A binder at this site has to satisfy two kinds of surface at once: a polar stretch with charged side chains and exposed backbone, and a neighbouring helical patch bearing leucine, isoleucine and phenylalanine. Polar groups need partners to replace the water they lose, while greasy ones need close cover. The target is a tail fiber assembly protein from Enterobacterales, and the binder is a nanobody.

Target sequence: MKLTDENKRKPVITLHSIMEGSSSITQVFYDEDGDWQFFDSEIISETDYMVVGVNQIISVDNSLLFLPDMSLGEKVQRTSKSGGWEKF

Starting nanobody: QVQLQESGGGLVQAGGSLRLSCAVSGITISDVYMYWYRQAPGKQRELVAIITDEDIIGYADSAKGRFTISRDNTKNTVYLQMDNLKPEDTAVYYCNANRDGTHYWGQGTQVTVSS

The two are predicted to dock like this:
Amino acid sequence: MKLTDENKRKPVITLHSIMEGSSSITQVFYDEDGDWQFFDSEIISETDYMVVGVNQIISVDNSLLFLPDMSLGEKVQRTSKSGGWEKF
Amino acid sequence: QVQLQESGGGLVQAGGSLRLSCAVSGITISDVYMYWYRQAPGKQRELVAIITDEDIIGYADSAKGRFTISRDNTKNTVYLQMDNLKPEDTAVYYCNANRDGTHYWGQGTQVTVSS
Repeated sequence: MKLTDENKRKPVITLHSIMEGSSSITQVFYDEDGDWQFFDSEIISETDYMVVGVNQIISVDNSLLFLPDMSLGEKVQRTSKSGGWEKF
Repeated sequence: QVQLQESGGGLVQAGGSLRLSCAVSGITISDVYMYWYRQAPGKQRELVAIITDEDIIGYADSAKGRFTISRDNTKNTVYLQMDNLKPEDTAVYYCNANRDGTHYWGQGTQVTVSS
């Protein structure tokens, strides 16, 4: 599944710190239920989780336009916003 | 009914240019994500360029600096300007639209780049 092939308003999980620009996306999960999750590599507070649309997460990180095709249960990471994605 | 029709393909020498067009009916292109894909013989189809409904644009690494996606909302048409073409750009190029998670495909246009 490519993220850009989803309905642009499909709900995805991310962090307040990512949406406000104080952190960067370094981990992406496409879980067994077909849900998308976008995190940094930091320890996550329970209150930092939030839900946004696919179009909204792309707007804060345009590199997601070329996120690799992901199978159910896959997860990918990168070391920086300009780095390539690696399965882990 | 939704229709996407690609045109502008053909035979060109390496270093040359082509402009692909995708005329769309049944979908307003300013409301959706629009894509150019290509598929070379024996290879998987690959995304080349994308333009969102908010005019956010992305390119594959192989296309950056050589290809330009654009659209004309008054003609409901998407374009791919391809400059400095290389033999490895030889493929069938497909236009695609994503409306609410449903993808609509054109029939494709052949681009052949001779060395």

Every structure and change in binding described here is predicted, not measured. Numbering runs sequentially along each chain, without an antibody scheme. All substitutions are in the binder, and each mutant is made from the current lead, initially the starting nanobody.

## Mutant 1

Q: In CDR3, asparagine 98 and glycine 101 both go to threonine, and histidine 103 to asparagine. Asn98 hydrogen-bonds to the target backbone at Thr4, Asp5 and Glu6, Gly101 grazes that stretch, and His103 bonds to the backbone of target Asp5. Should I worry about binding?

A: Yes, it is predicted to worsen. No reliable pose emerges, but disturbing those backbone hydrogen bonds is a plausible cause.

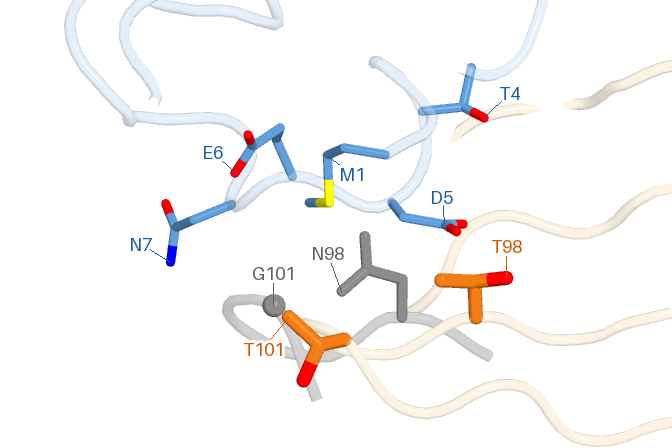
Asparagine 98 and glycine 101 to threonine near target Thr4 to Asn7, with old side chains gray, new ones orange and target residues blue. Each close-up shows one of several predicted models, with close polar atoms joined by dashes; some don't hold up in repeat predictions, and the text doesn't count them.

## Mutant 2

Q: Binder Tyr33 rests against target Lys8, Gly58 skims target Leu65 and Phe66, and Asp100 just reaches target Asn7. Would you expect tyrosine 33 to glycine, glycine 58 to arginine and aspartate 100 to glutamate to destabilise the complex?

A: Yes, the complex is predicted to be less stable. Its geometry is uncertain, though losing an aromatic ring and bringing charge near a greasy patch could both hurt.

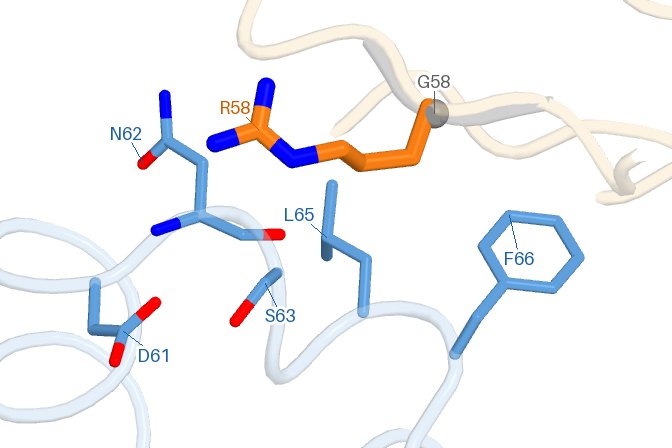
Glycine 58 to arginine, laid onto the earlier design's pose near target Asn62, Leu65 and Phe66.

## Mutant 3

Q: Tyr59 in CDR2 makes only glancing contact with target Phe66. Does tyrosine 59 to phenylalanine hold the target more firmly than the current lead does?

A: No, about as firmly, by prediction, so it is not kept. Phe59 still grazes Phe66, and binder His103 gains a hydrogen bond to target Asp5. The hydroxyl appears dispensable.

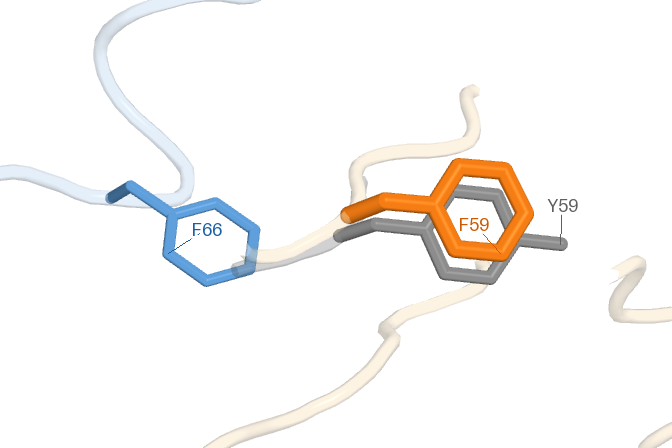
Tyrosine 59 to phenylalanine beside target Phe66.

## Mutant 4

Q: This mutant takes tyrosine 33 to serine, isoleucine 50 to methionine, glycine 58 to leucine and aspartate 100 to lysine. Tyr33 leans on target Lys8 and Ile50 on target Thr4 and Leu65, while the other two make marginal contact. Tighter, looser or the same?

A: Looser, the prediction says. With no trustworthy pose, lost packing at binder positions 33 and 50 is only a guess at the cause.

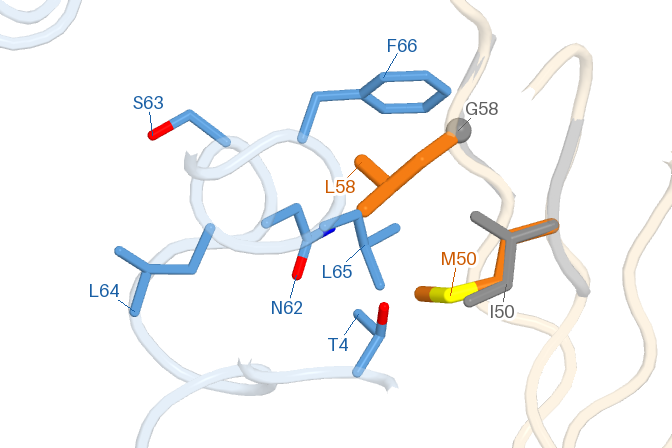
Isoleucine 50 to methionine and glycine 58 to leucine, laid onto the earlier design's pose near target Thr4, Leu65 and Phe66.

## Mutant 5

Q: Binder Tyr35 and His103 touch target Thr4 and Asp5 respectively and bond to their backbone, while Gly58 and Gly101 hardly reach the target. How does combining tyrosine 35 to histidine, glycine 58 to phenylalanine, glycine 101 to threonine and histidine 103 to lysine stack up against the current lead?

A: Behind it in predicted binding. The new contacts cannot be placed, so no single substitution can be blamed.

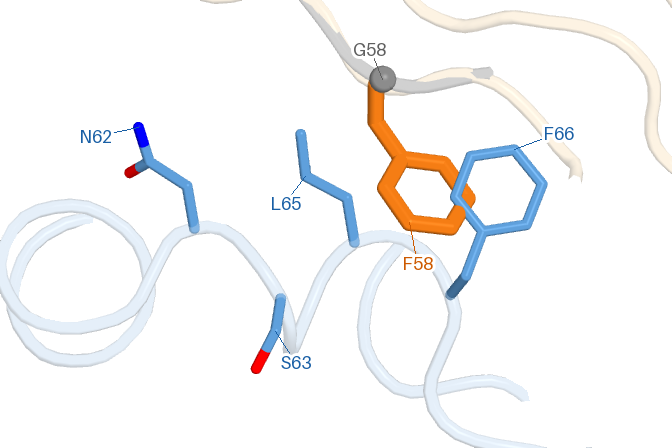
Glycine 58 to phenylalanine, laid onto the earlier design's pose near target Asn62, Leu65 and Phe66.

## Mutant 6

Q: Binder Tyr59 sits at the fringe of target Phe66. Does tyrosine 59 to tryptophan leave binding better or worse?

A: Better, as computed, and this becomes the current lead. Trp59 still only brushes Phe66, so direct contact does not explain the gain. Binder Ile50 now meets target Phe66, binder Thr52 meets target Leu65, and binder Tyr33 shifts from target Lys8 to Thr4, while binder Asp31 and Tyr35 lose hydrogen bonds. The larger ring may settle CDR2 against the hydrophobic patch.

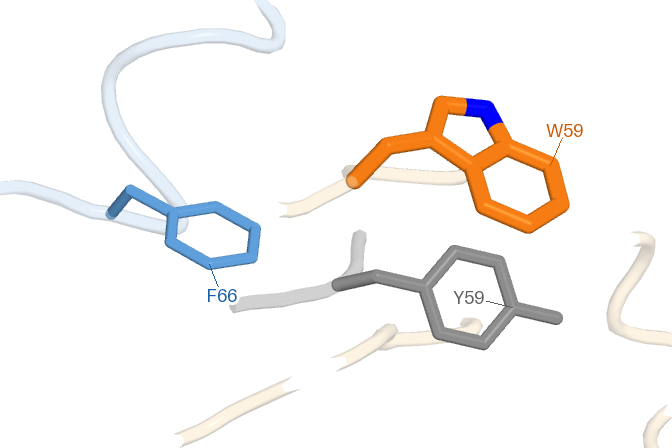
Tyrosine 59 to tryptophan beside target Phe66.

## Mutant 7

Q: Tyr33 in CDR1 now lies against target Thr4, and Thr52 in CDR2 against target Leu65. Might tyrosine 33 to tryptophan with threonine 52 to leucine wreck binding?

A: No, the pair is predicted to enhance it, and both carry forward. Trp33 hydrogen-bonds to the backbone of target Thr4 and Glu6 and presses on Thr4, Val54, Ile58 and Leu65. Leu52 contacts target Lys8 and Asn55. The indole seems to bridge the polar and greasy surfaces, although neither substitution is tested alone.

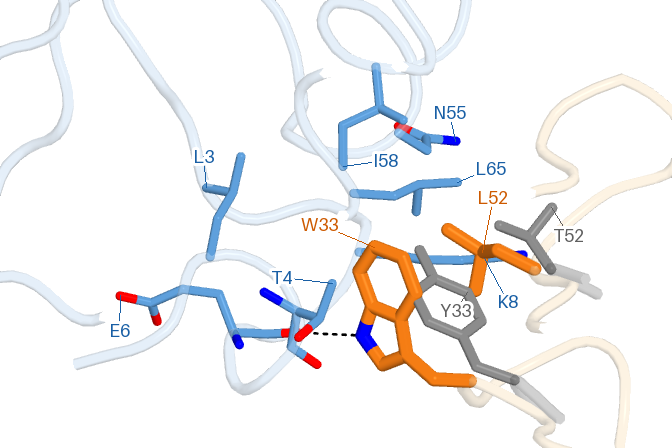
Tyrosine 33 to tryptophan and threonine 52 to leucine among target Thr4, Glu6, Lys8, Asn55, Ile58 and Leu65.

## Mutant 8

Q: In the current lead, Tyr35 scarcely meets target Thr4, while Asp100 touches and hydrogen-bonds to target Asn7. Would tyrosine 35 to lysine with aspartate 100 to leucine destabilise the complex?

A: Yes, the predicted loss is large. There is no dependable pose to explain it, though in this setting the lost aspartate bond or an unpaired lysine could be costly.

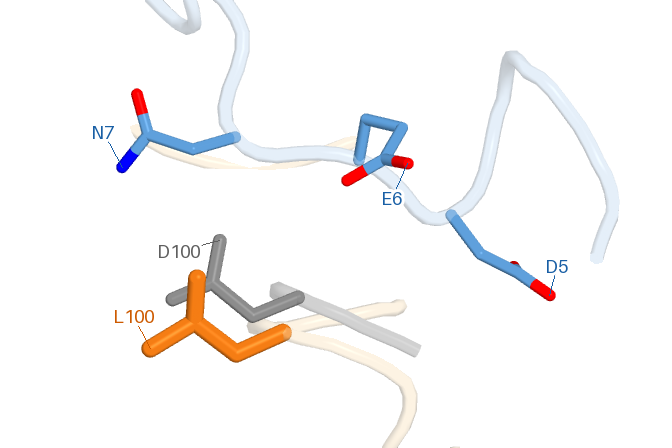
Aspartate 100 to leucine near target Asp5, Glu6 and Asn7.

## Mutant 9

Q: Binder Leu52 contacts target Lys8 and Asn55, Gly58 grazes target Leu65 and Phe66, and His103 grazes target Asp5. I'm curious: do leucine 52 to valine, glycine 58 to tyrosine and histidine 103 to arginine give a firmer hold?

A: No, the modelled hold is about as firm, and the current lead stays. Tyr58 lies against target Phe66 and binder Asp31 gains a salt bridge to target Arg9. However, Val52 keeps only target Asn55, Arg103 finds no steady partner, and binder Trp33 loses target Leu65. Gains and losses may cancel.

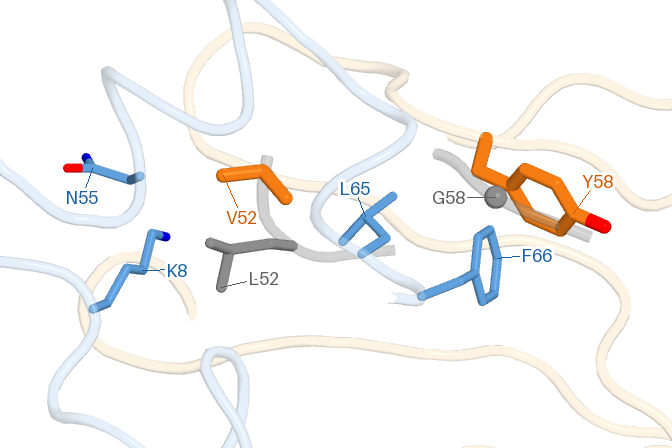
Leucine 52 to valine and glycine 58 to tyrosine with target Lys8, Asn55, Leu65 and Phe66.

## Mutant 10

Q: Binder Ile56 nestles among target Asn55, Ile58, Ser59 and Leu65, Trp59 brushes target Phe66, and Asp100 bonds to target Asn7. What is the verdict on isoleucine 56 to leucine, tryptophan 59 to leucine and aspartate 100 to serine?

A: Far looser, by prediction, with the pose left uncertain. Altered branching at 56, the missing ring at 59 and a shorter side chain at 100 could each contribute.

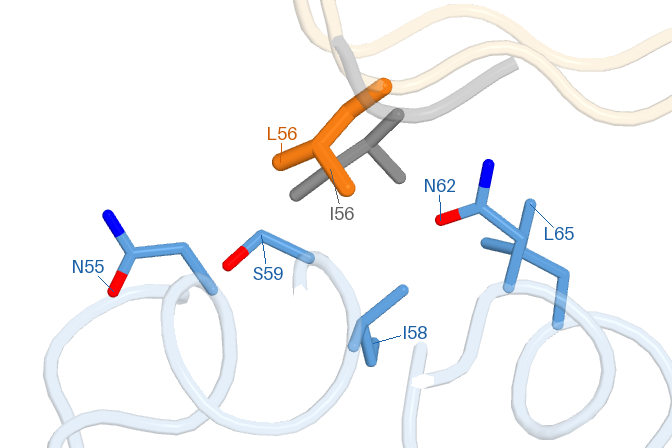
Isoleucine 56 to leucine near target Asn55, Ile58, Ser59, Asn62 and Leu65.

## Mutant 11

Q: Binder Val32 has no steady target contact, Trp33 spans the target's backbone and helical patch, and Trp59 skims target Phe66. How does a mutant with valine 32 to alanine, tryptophan 33 to tyrosine and tryptophan 59 to phenylalanine compare with the current lead?

A: It is ahead in predicted binding, and all three carry forward. Tyr33 retains target Thr4, Ile58 and Leu65 but lacks the tryptophan's backbone bonds. Ala32 and Phe59 touch as little as their predecessors, so the contacts do not explain the improvement.

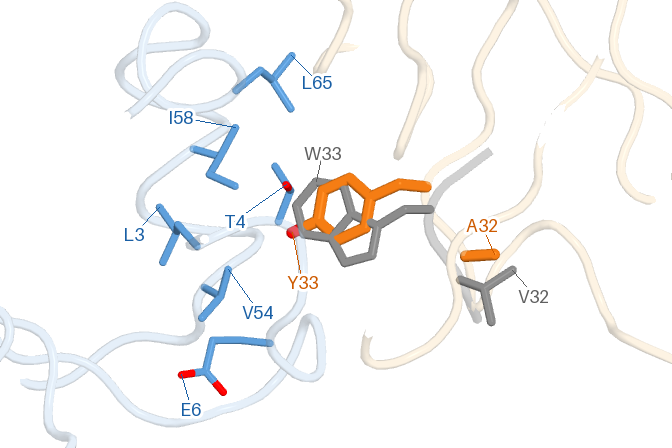
Tryptophan 33 to tyrosine and valine 32 to alanine, with target Thr4, Val54, Ile58 and Leu65.

## Mutant 12

Q: Binder Ile50 covers target Leu65 and Phe66, which Gly58 only grazes. Binder Asp55 makes a backbone hydrogen bond to target Asn62, and Asn98 bonds to target Thr4 and Asp5. Is binding better or worse with isoleucine 50 to glycine, aspartate 55 to tyrosine, glycine 58 to alanine and asparagine 98 to histidine?

A: Much worse, as modelled. Tyr55 keeps the backbone bond, Ala58 meets target Leu65 and Phe66, and His98 engages target Lys2, Thr4 and Asp5. Yet Gly50 hardly reaches the hydrophobic patch, and binder Asp100 loses its bond to target Asn7. The new contacts probably cannot repay these losses.

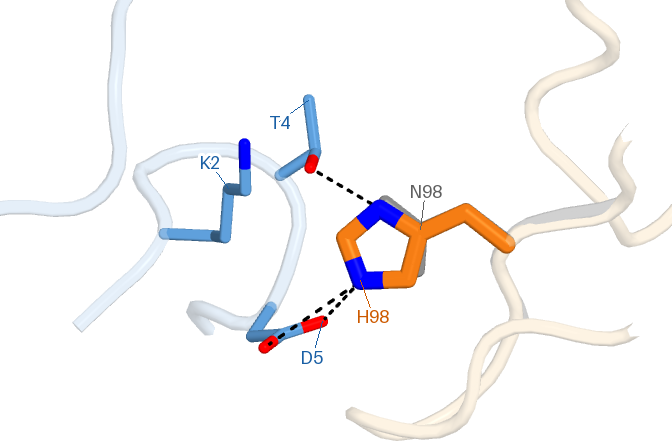
Asparagine 98 to histidine near target Lys2, Thr4 and Asp5, with the old binder laid onto the new pose.

## Mutant 13

Q: Asp100 in CDR3 rests on target Asn7 and hydrogen-bonds to it. Is aspartate 100 to glutamate cause for worry?

A: No, it seems to leave predicted binding alone, and the current lead stays. Glu100 makes the same contacts, suggesting there is room for an extra methylene.

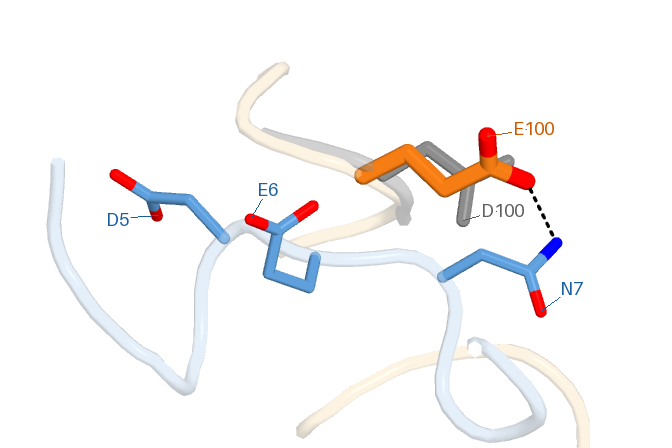
Aspartate 100 to glutamate near target Asp5, Glu6 and Asn7.

## Mutant 14

Q: Gly58 in CDR2 lies just within reach of target Leu65 and Phe66. Would you expect glycine 58 to aspartate to destabilise the complex?

A: Yes, computed stability falls. Asp58 adds no real contact, and binder Asp55 trades its bond to target Asn62 for one to Ser59. A carboxylate is probably poorly solvated beside this greasy patch. Size alone seems a weaker explanation, since mutant 9 accommodates tyrosine here.

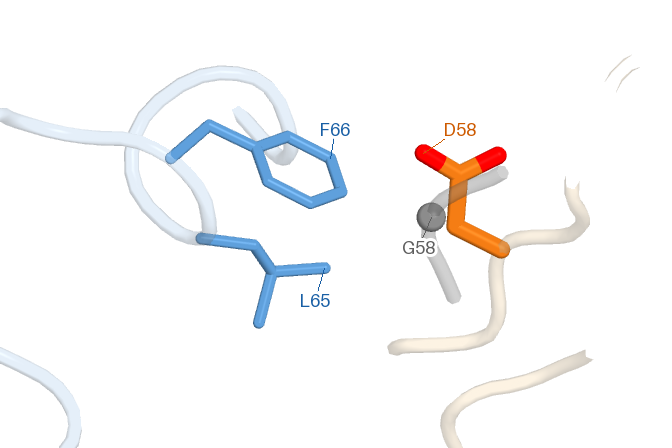
Glycine 58 to aspartate beside target Leu65 and Phe66.

## Mutant 15

Q: Binder Gly101 bonds backbone to backbone with target Asp5, which His103 only brushes. Do glycine 101 to asparagine and histidine 103 to lysine leave the target more firmly bound?

A: No, about as firmly in the prediction, and neither is kept. Asn101 preserves the backbone bond and rests on Asp5, and Lys103 forms a salt bridge with it. Meanwhile binder Tyr33 loses target Ile58 and binder Ile50 loses target Phe66, which may offset the gain.

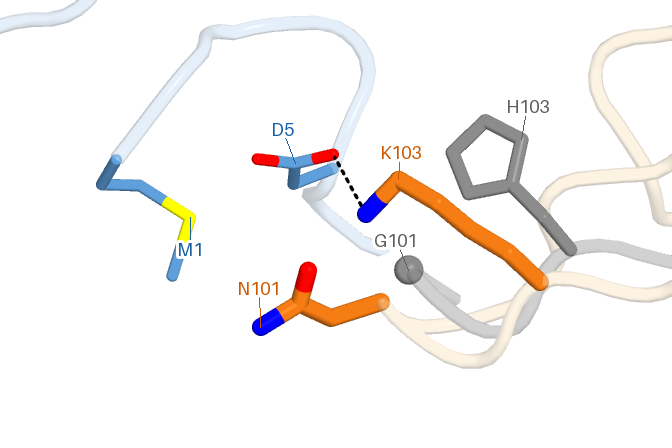
Glycine 101 to asparagine and histidine 103 to lysine near target Met1 and Asp5.

## Mutant 16

Q: Binder Tyr33 contacts target Thr4, Ile58 and Leu65, and Tyr35 grazes target Thr4. Binder Asp55 and Asp100 bond to target Asn62 and Asn7 respectively. Take tyrosine 33 to tryptophan, tyrosine 35 to lysine, aspartate 55 to glycine and aspartate 100 to leucine: tighter, looser or the same?

A: Tighter, by prediction, and all four are kept. Trp33 spreads over target Thr4, Lys8, Val54, Asn55 and Ile58. Lys35 hydrogen-bonds to target Thr4 and forms a salt bridge with Asp5. Leu100 makes a backbone bond to target Asn7 and lies against Lys8, while Gly55 has no lasting contact. The same Lys35 and Leu100 fare very poorly in mutant 8, so their value apparently depends on other binder residues, which differ here at 32, 55 and 59.

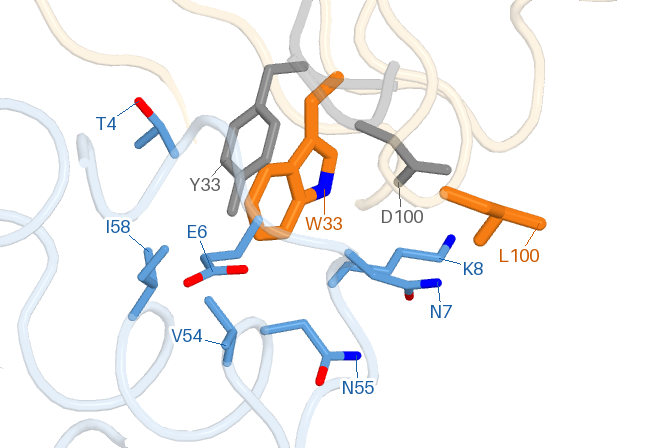
Tyrosine 33 to tryptophan and aspartate 100 to leucine among target Thr4, Asn7, Lys8, Val54, Asn55 and Ile58.

## The resulting design

Mutant 16 is the best overall, with a confidently modelled interface and far better predicted binding than the start. It differs from the starting nanobody by Ala32, Trp33, Lys35, Leu52, Gly55, Phe59 and Leu100.

Final sequence: QVQLQESGGGLVQAGGSLRLSCAVSGITISDAWMKWYRQAPGKQRELVAIILDEGIIGFADSAKGRFTISRDNTKNTVYLQMDNLKPEDTAVYYCNANRLGTHYWGQGTQVTVSS

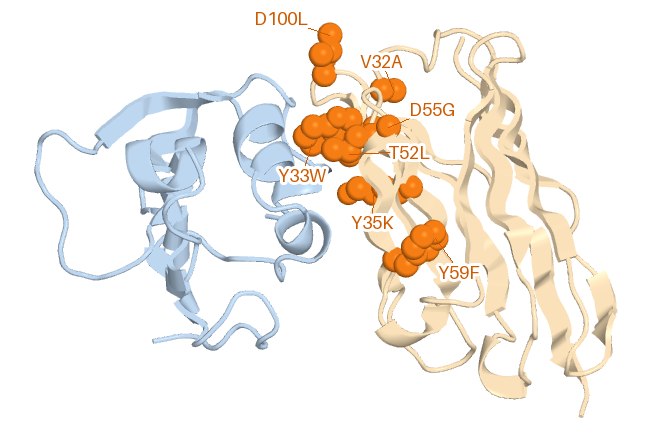
The whole final complex, with the target pale blue, the binder pale orange and side chains that differ from the start as orange spheres.

Along the target's polar stretch, the predictions favor hydrogen bonds to the backbone and matched charges. Binder Asn98 and His103 hold the backbone between target Thr4 and Glu6, binder Lys35 pairs with target Asp5, and binder Asp53 pairs with target Lys8, against which binder Leu100 also rests. An aromatic ring at binder position 33, tryptophan or tyrosine depending on context, links this stretch to the helical patch.

Over target Leu65 and Phe66, the predictions favor nonpolar cover from binder Leu47, Ile50, Leu52 and Ala60, with Ile56 alongside on target Ser59 and Asn62. Every lead has an aromatic residue at binder position 59, where it seems to act indirectly.

They disfavor aspartate at binder position 58 and, on evidence from combined substitutions only, tiny side chains at 33 or 50 and replacement of Asn98 or Ile56. An added salt bridge brings no predicted gain in the mutants that give up hydrophobic packing without replacing enough of it, so charge pairs are best sought with that packing preserved.